# A two-helix minibinder against a bacterial SRPBCC family protein

The binding site on this bacterial SRPBCC family protein mixes aromatic rings and methionines with polar and charged groups. A binder must cover the greasy surfaces while compensating any polar group it strips of water.

Target sequence: MHAAKLTKNCIWQEYIFQLYLLRNISSFSVRYTTEVIINLSRIRVIELFDSVSDLERWQPGLKSHRVISGVAGREGCRTELVYEARNGDLVMTETVTKRNFPDEYHTLYESRGVTNQMFNHFSEPEAGRTRWQTVNVFRFRGLMALMAPLMKTAFRKNTLLNMERFKSYAESSTNHL

Starting binder, 67 residues: MSKEEKFKFFGSNRKSQPRFIVIMYEFVDALKGGDFDPDSSFSDEGDEAEKEFRKEAKASLKILLSL

A model of the two together, with the target as the first chain:
């Protein structure tokens, strides 16, 4: 490890700490819209979209989950999620804030220093072609608010990447029917 | 369903926001610890979406550290 790197990292740590102290009550929001066109009817897209909710509980890094209020799969259900992270567990609360299929499905994630609202809208501009549009709003506090402005493109790009992967899965899962 | 198939579904599913939040937390926490090296501090773990997000987060953090 070069001495210049160590000195730079020490100076950076002090700068970050001072900014954290000065911005302890401040926040930063990132808002973006992404969309894909899936070559399936809206009803089929919704069927697939809704069917993967239980599979999300098997994602790598998710240590535990439990419903803390409401009914699983219903609007208003709140679920505690515990994720493994490098320096300890990260606890989140997931809320299904809207469940109005076939038109829309919305969620809220709350964790220390970060919240996310995801709004999903589905329309069928042409028979057999579904527009899935998302709006994502992240609100960051503390040191995350410092990094967040540089991450907007990464959030949008990778949200779109996931949506394109769902599109590919959905279209391939029905091509043999 | 196998663990690999379940992971594939999640990586191609309707939401990755929880994982992006975890990744952001890990990057910020490494900065607070003072032992951060962008070139060696983060692994190429997770599904393709997580790997891509980590790559972008690393690039953005390098920009921040250069300021």
């Amino acid at each position: 490890m070069h001495a210049a790197k160590l000195t730079k990292n020490c100076i950076w740590q002090e700068y970050i700490f001072q900014l954290y102290l000065l911005r302890n009550i401040s926040s930063f929001s990132v808002r973006y819209t992404t969309e894909v066109i899936i070559n399936l009817s809206r009803i089929r897209v919704i069927e697939l979209f809704d069917s993967v909710s239980d599979l999300e509980r098997w994602q790598p890094g998710l240590k535990s989950h439990r419903v803390i209020s409401g009914v699983a799969g219903r609007e208003g259900c709140r679920t505690e999620l515990v994720y493994e992270a490098r320096n300890g567990d990260l606890v989140m609360t997931e809320t299904v804030t809207k469940r109005n299929f076939p038109d829309e499905y919305h969620t809220l994630y709350e964790s220390r220093g970060v919240t996310n609202q995801m709004f999903n809208h589905f329309s069928e501009p042409e028979a057999g072609r579904t527009r899935w549009q998302t709006v994502n709003v992240f609100r960051f506090r503390g040191l995350m608010a410092l990094m967040a402005p540089l991450m907007k493109t990464a959030f949008r790009k990778n949200t779109l990447l996931n949506m394109e992967r769902f599109k590919s899965y959905a279209e391939s899962s029905t091509n043999h029917l | 369903m196998s663990k690999e198939e379940k992971f594939k579904f999640f990586g191609s599913n309707r939401k990755s926001q929880p994982r992006f939040i975890v990744i952001m937390y890990e990057f910020v926490d490494a900065l607070k610890g003072g032992d951060f090296d962008p070139d060696s501090s983060f692994s190429d773990e997770g599904d393709e979406a997580e790997k891509e997000f980590r790559k972008e987060a690393k690039a953005s953090l390098k920009i921040l550290l250069s300021l």

All structures and effects here are computed predictions and may not match real binding. Mutated residues belong to the binder, and the partners they contact belong to the target.

## Trial 1: Glu26→Met and Phe53→Glu

Glu26, in the first helix, touches target Ala85 and hydrogen-bonds to the Arg86 backbone. Phe53, in the second, lies against Met151, Ala154, Phe155 and Asn158. Modeled together, the mutations appear to impair binding severely. No reliable complex emerges. A carboxylate on that largely nonpolar patch is a plausible cause, though the mutations cannot be separated.

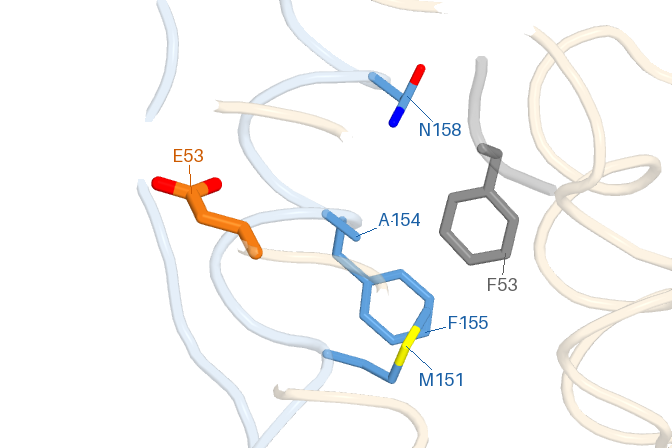
Phe53→Glu laid onto the earlier pose near Met151, Ala154 and Phe155, with the old side chain gray, the new one orange and target residues blue. These views use one predicted model apiece and draw its polar contacts as dashes; only those that persist from model to model count as bonds in the text.

## Trial 2: Met24→Glu

Met24, in the first helix, rests against target Met147, Met151 and Phe155. The variant is predicted to be a much weaker binder than the running best. Its placement is uncertain, probably because these hydrophobic partners cannot compensate a buried charge.

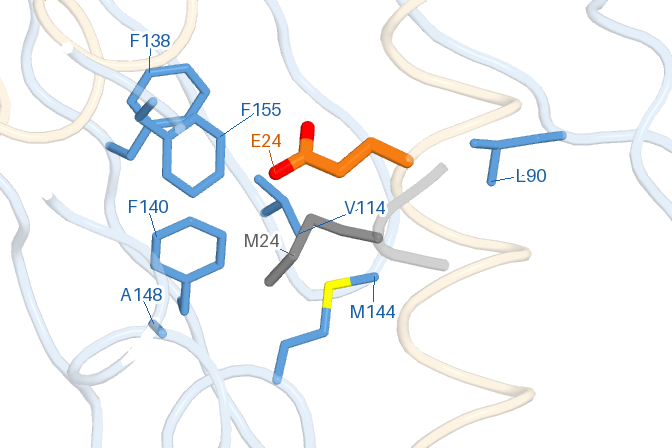
Met24→Glu laid onto the earlier pose near target Phe138, Phe140, Met144 and Phe155.

## Trial 3: Asn13→Ala

Asn13, in the first helix, only grazes target Trp132, Asn162 and Phe166. The predicted effect on binding is positive. Ala13 settles against Trp132 and Phe166, and binder Phe10 also gains contact with Phe166. A helix-favoring methyl group likely suits these rings better than an amide. The running best now carries Ala13.

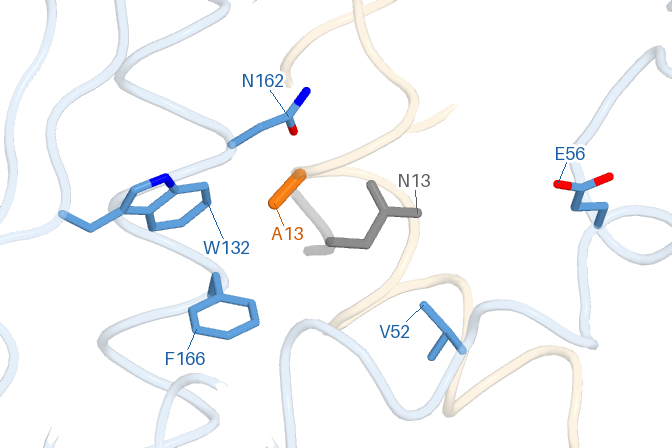
Asn13→Ala near target Trp132, Asn162 and Phe166.

## Trial 4: Leu31→Lys and Ala49→Pro

Leu31 brushes target Ile16, while Ala49, in the second helix, touches Leu161. In the model, the pair impairs binding. Lys31 finds no lasting partner, and Pro49 adds Asn162 and Arg165. Proline may strain the helix, but the lysine could also contribute.

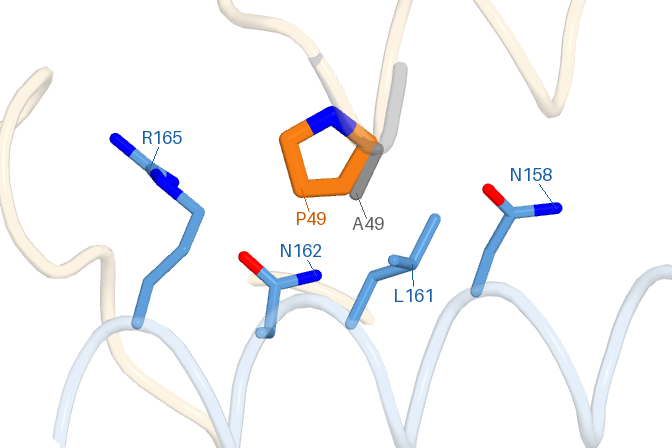
Ala49→Pro near target Leu161, Asn162 and Arg165.

## Trial 5: Phe10→Tyr and Phe53→Ile

Phe10, in the first helix, meets target Leu48, Phe166, Tyr169 and Ala170, while Phe53 covers the patch around Met151 and Phe155. This variant is expected to bind more weakly than the running best. Tyr10 lies against Trp58 instead, and Ile53 keeps only Asn158. Both positions give up hydrophobic contacts, so either could be responsible.

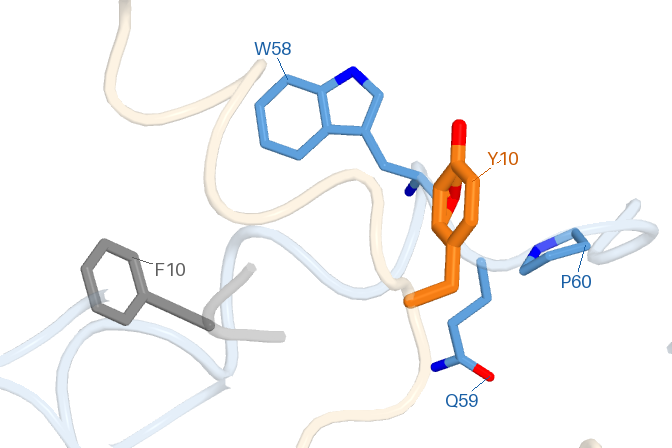
Phe10→Tyr near target Trp58, Gln59 and Pro60, with the old binder laid onto the new pose.

## Trial 6: Phe53→Tyr

Here the ring facing target Met151, Ala154, Phe155 and Asn158 gains a hydroxyl. The computed effect on binding is strongly negative. Tyr53 keeps these partners and adds a hydrogen bond from its backbone to Asn158, so the contacts do not explain the loss. The patch may need phenylalanine's particular shape and lack of polarity, which would also fit the glutamate and isoleucine variants.

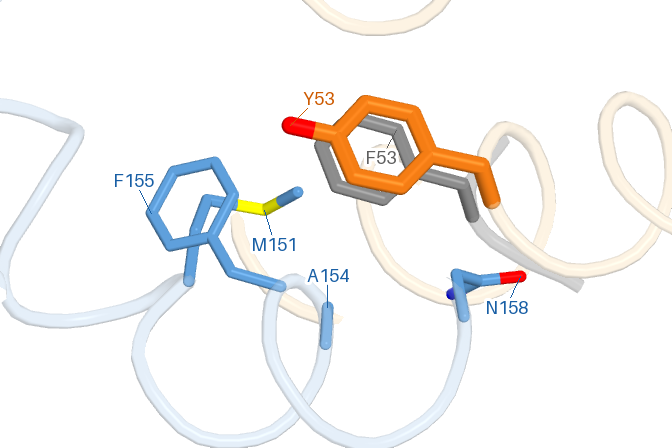
Phe53→Tyr near target Met151, Ala154, Phe155 and Asn158.

## Trial 7: Ala49→Met and Leu67→Ala

Ala49 touches target Leu161, and the terminal Leu67 skims Tyr15. The modeled pair appears to weaken binding. Met49 additionally reaches Asn162 and Ala67 stays marginal, while binder Phe10 loses Leu48 and Phe166. The bulkier residue at 49 may shift the fit, although it is not tested alone.

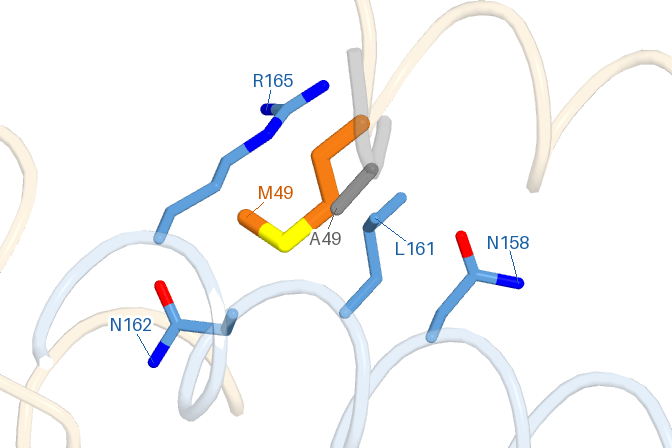
Ala49→Met near target Leu161 and Asn162.

## Trial 8: Lys6→Arg and Lys8→Leu

Early in the first helix, Lys6 leans on target Leu55 and Lys8 hardly reaches Arg165. The variant is predicted to bind about as well as the running best. Arg6 trades its Leu55 contact for a hydrogen bond to Ser51, perhaps an even exchange, and Leu8 remains peripheral. Neither mutation is kept.

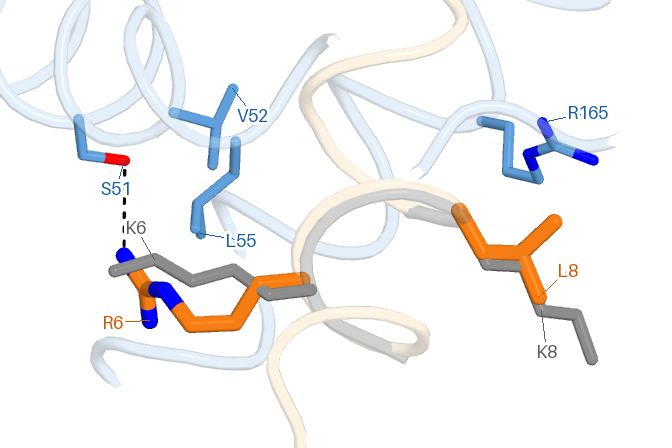
Lys6→Arg and Lys8→Leu near target Ser51, Leu55 and Arg165.

## Trial 9: Gln17→Gly and Phe20→Gln

Midway along the first helix, Gln17 contacts target Asn116, Met118 and Phe138 and hydrogen-bonds to Asn136 and Thr159. Phe20 touches Phe155 and Asn158. The expected effect on binding is positive.

Gly17 makes only slight contact, but Gln20 lies against Phe138 and Phe155 and hydrogen-bonds to Asn158, Thr159 and the Phe155 backbone. Glycine may make room for an amide that satisfies these polar groups, as phenylalanine cannot. Neither mutation can be credited alone, and both enter the running best.

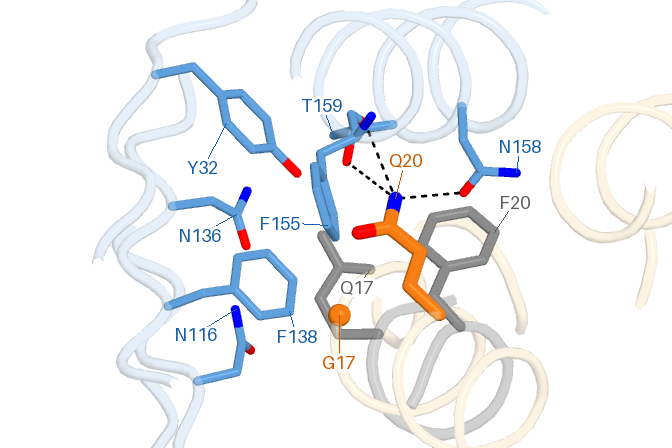
Phe20→Gln and Gln17→Gly near target Phe138, Phe155, Asn158 and Thr159.

## Trial 10: Arg19→Ser

Arg19, in the first helix, rests on target Pro60 and hydrogen-bonds to its backbone and to Gln59. As modeled, the mutation impairs binding. Ser19 holds no steady contact, presumably being too short to reach this loop, and binder Gln20 loses its bond to Thr159.

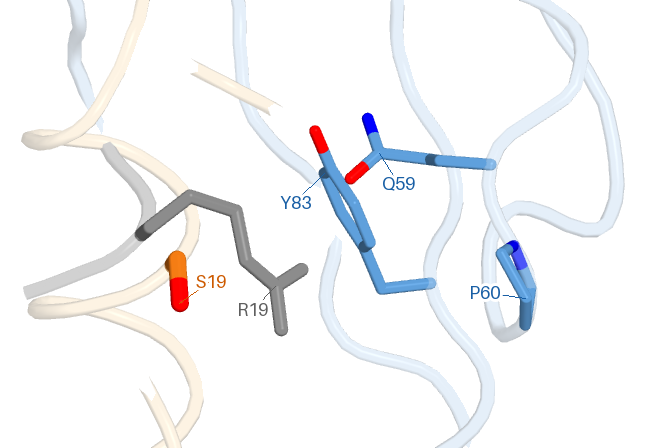
Arg19→Ser near target Gln59, Pro60 and Tyr83.

## Trial 11: Val22→Leu

Val22, in the first helix, touches Tyr83 on a target strand. The variant is predicted to be about as effective a binder as the running best. Leu22 meets the same ring and gains no partner, suggesting that the extra carbon buries little useful surface. Valine stays.

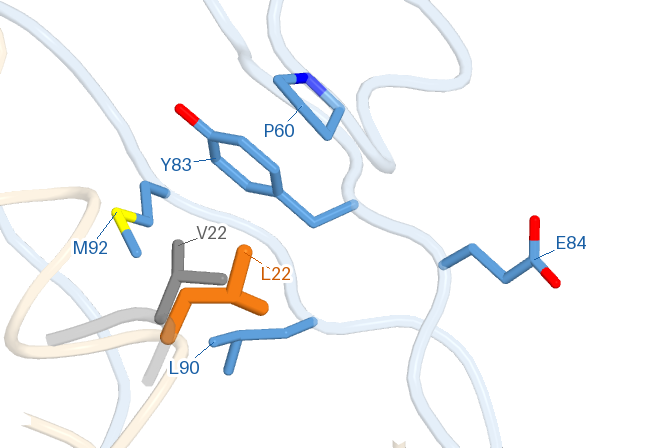
Val22→Leu near target Tyr83, Leu90 and Met92.

## Trial 12: Arg14→Tyr

Arg14, in the first helix, forms a salt bridge with target Glu56, hydrogen-bonds to Tyr105 and the Phe49 backbone, and touches Val52. The computed effect on binding is negative. Tyr14 contacts Phe49, Val52, Ser53 and Trp132 and hydrogen-bonds to the Ser53 backbone. These contacts apparently cannot replace the guanidinium group's charge pairing and hydrogen bonds.

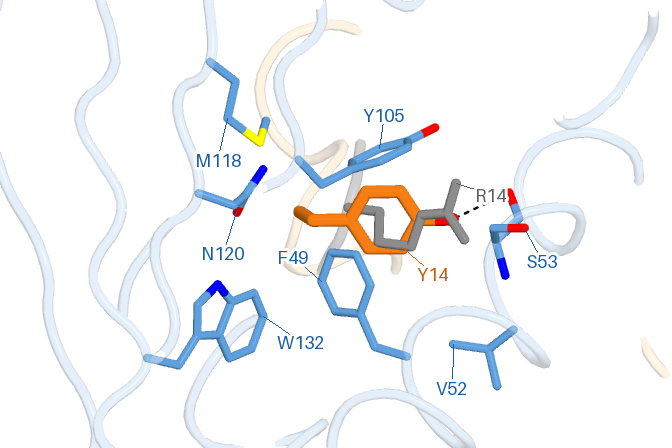
Arg14→Tyr near target Phe49, Val52, Ser53, Tyr105 and Trp132.

## Trial 13: Val22→Ala

This mutation shrinks the side chain that meets target Tyr83. In the model, binding appears essentially unaffected. Ala22 still touches the ring, so, taken with the leucine variant, size seems to matter little here. Valine is again retained.

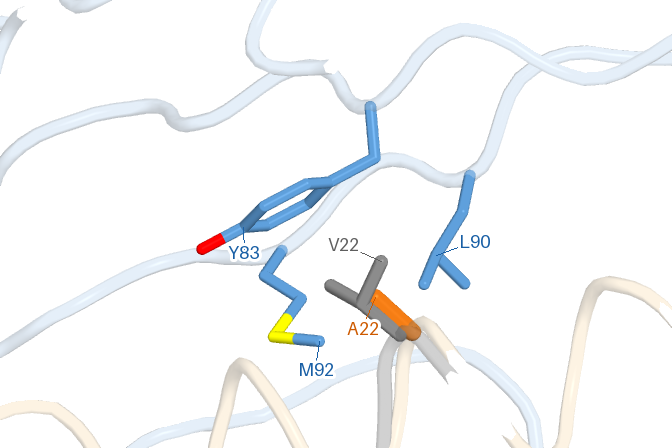
Val22→Ala near target Tyr83, Leu90 and Met92.

## Trial 14: Glu45→Lys and Ser60→Ala

Glu45, in a loop, has no persistent partner, while Ser60, in the second helix, touches target Met147, Leu150 and Met151. The variant is expected to bind about as well as the running best. Lys45 is also unengaged, and Ala60 keeps Leu150 and Met151, suggesting that either small residue fits. Neither mutation is adopted.

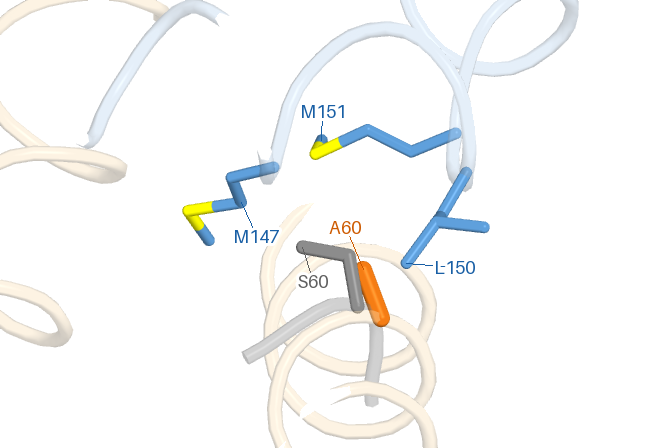
Ser60→Ala near target Met147, Leu150 and Met151.

## Trial 15: Leu31→Ala

Leu31, late in the first helix, now rests against target Ile16. The predicted effect on binding is roughly neutral. Ala31 loses that contact, which probably contributes little. The running best keeps leucine.

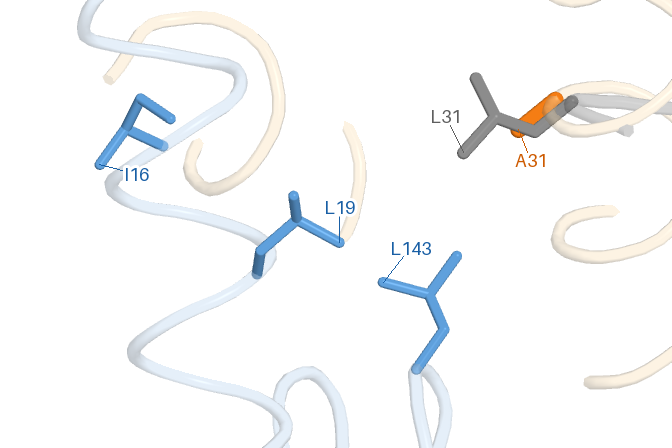
Leu31→Ala near target Ile16, Leu19 and Leu143.

## Trial 16: Ser12→Asp

Ser12, in the first helix, lies just within reach of target Asn162 and Arg165. The modeled mutation appears to impair binding. Asp12 only brushes Gln59 and Asn162, forming no salt bridge with Arg165, and binder Ala13 loses Trp132. An unpaired charge may disturb the neighboring fit, but the contacts leave the cause uncertain.

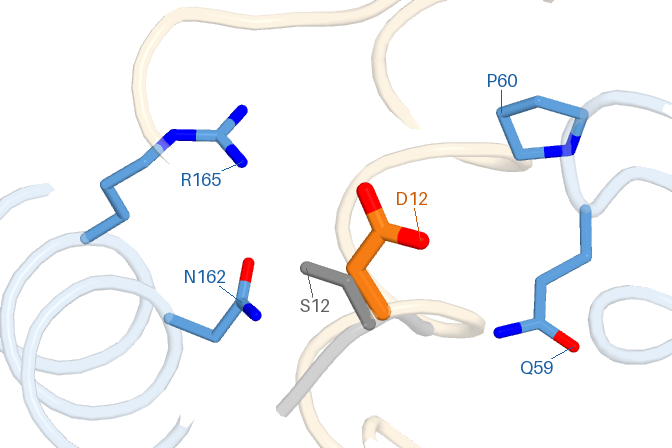
Ser12→Asp near target Gln59, Asn162 and Arg165.

## The resulting design

The overall best comes from trial 9 and carries Asn13→Ala, Gln17→Gly and Phe20→Gln. It is predicted to bind far better than the starting design, with a confidently modeled interface.

Final binder: MSKEEKFKFFGSARKSGPRQIVIMYEFVDALKGGDFDPDSSFSDEGDEAEKEFRKEAKASLKILLSL

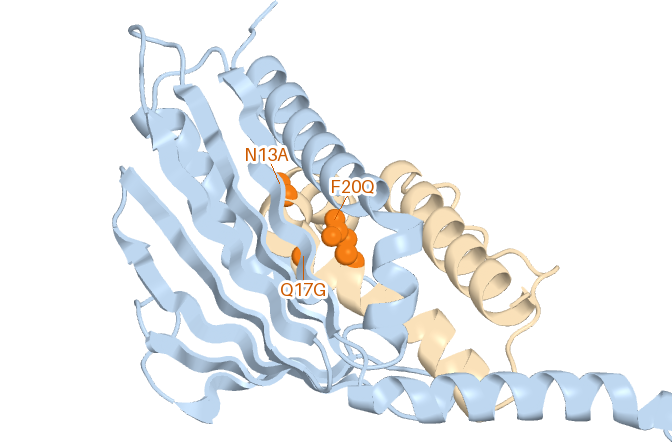
The final complex, with the target pale blue, the binder pale orange and side chains that differ from the start as orange spheres.

## What this target wants from a binder

The predictions favor a hydrophobic core in which binder Met24 and Phe53 cover target Met151 and Phe155. They also favor a small nonpolar residue at binder position 13, against target Trp132 and Phe166. Binder Phe10 shares this aromatic region, though its role is not tested alone.

Polar groups fare best where they have partners. The predictions favor binder Gln20, accompanied by Gly17, bonding to target Asn158 and Thr159, and binder Arg14 pairing with target Glu56. Arginine is also preferred to serine at binder position 19, although its bond to target Gln59 disappears in several neutral variants and seems dispensable in itself.

Binder position 22 accepts alanine, valine or leucine, and position 31 tolerates alanine. Positions 6, 8, 45 and 60 tolerate the paired mutations tried. The predictions disfavor glutamate at 24, aspartate at 12, tyrosine at 14 and especially tyrosine at 53. Replacing Ala49 is also suspect, though only on evidence from paired mutations.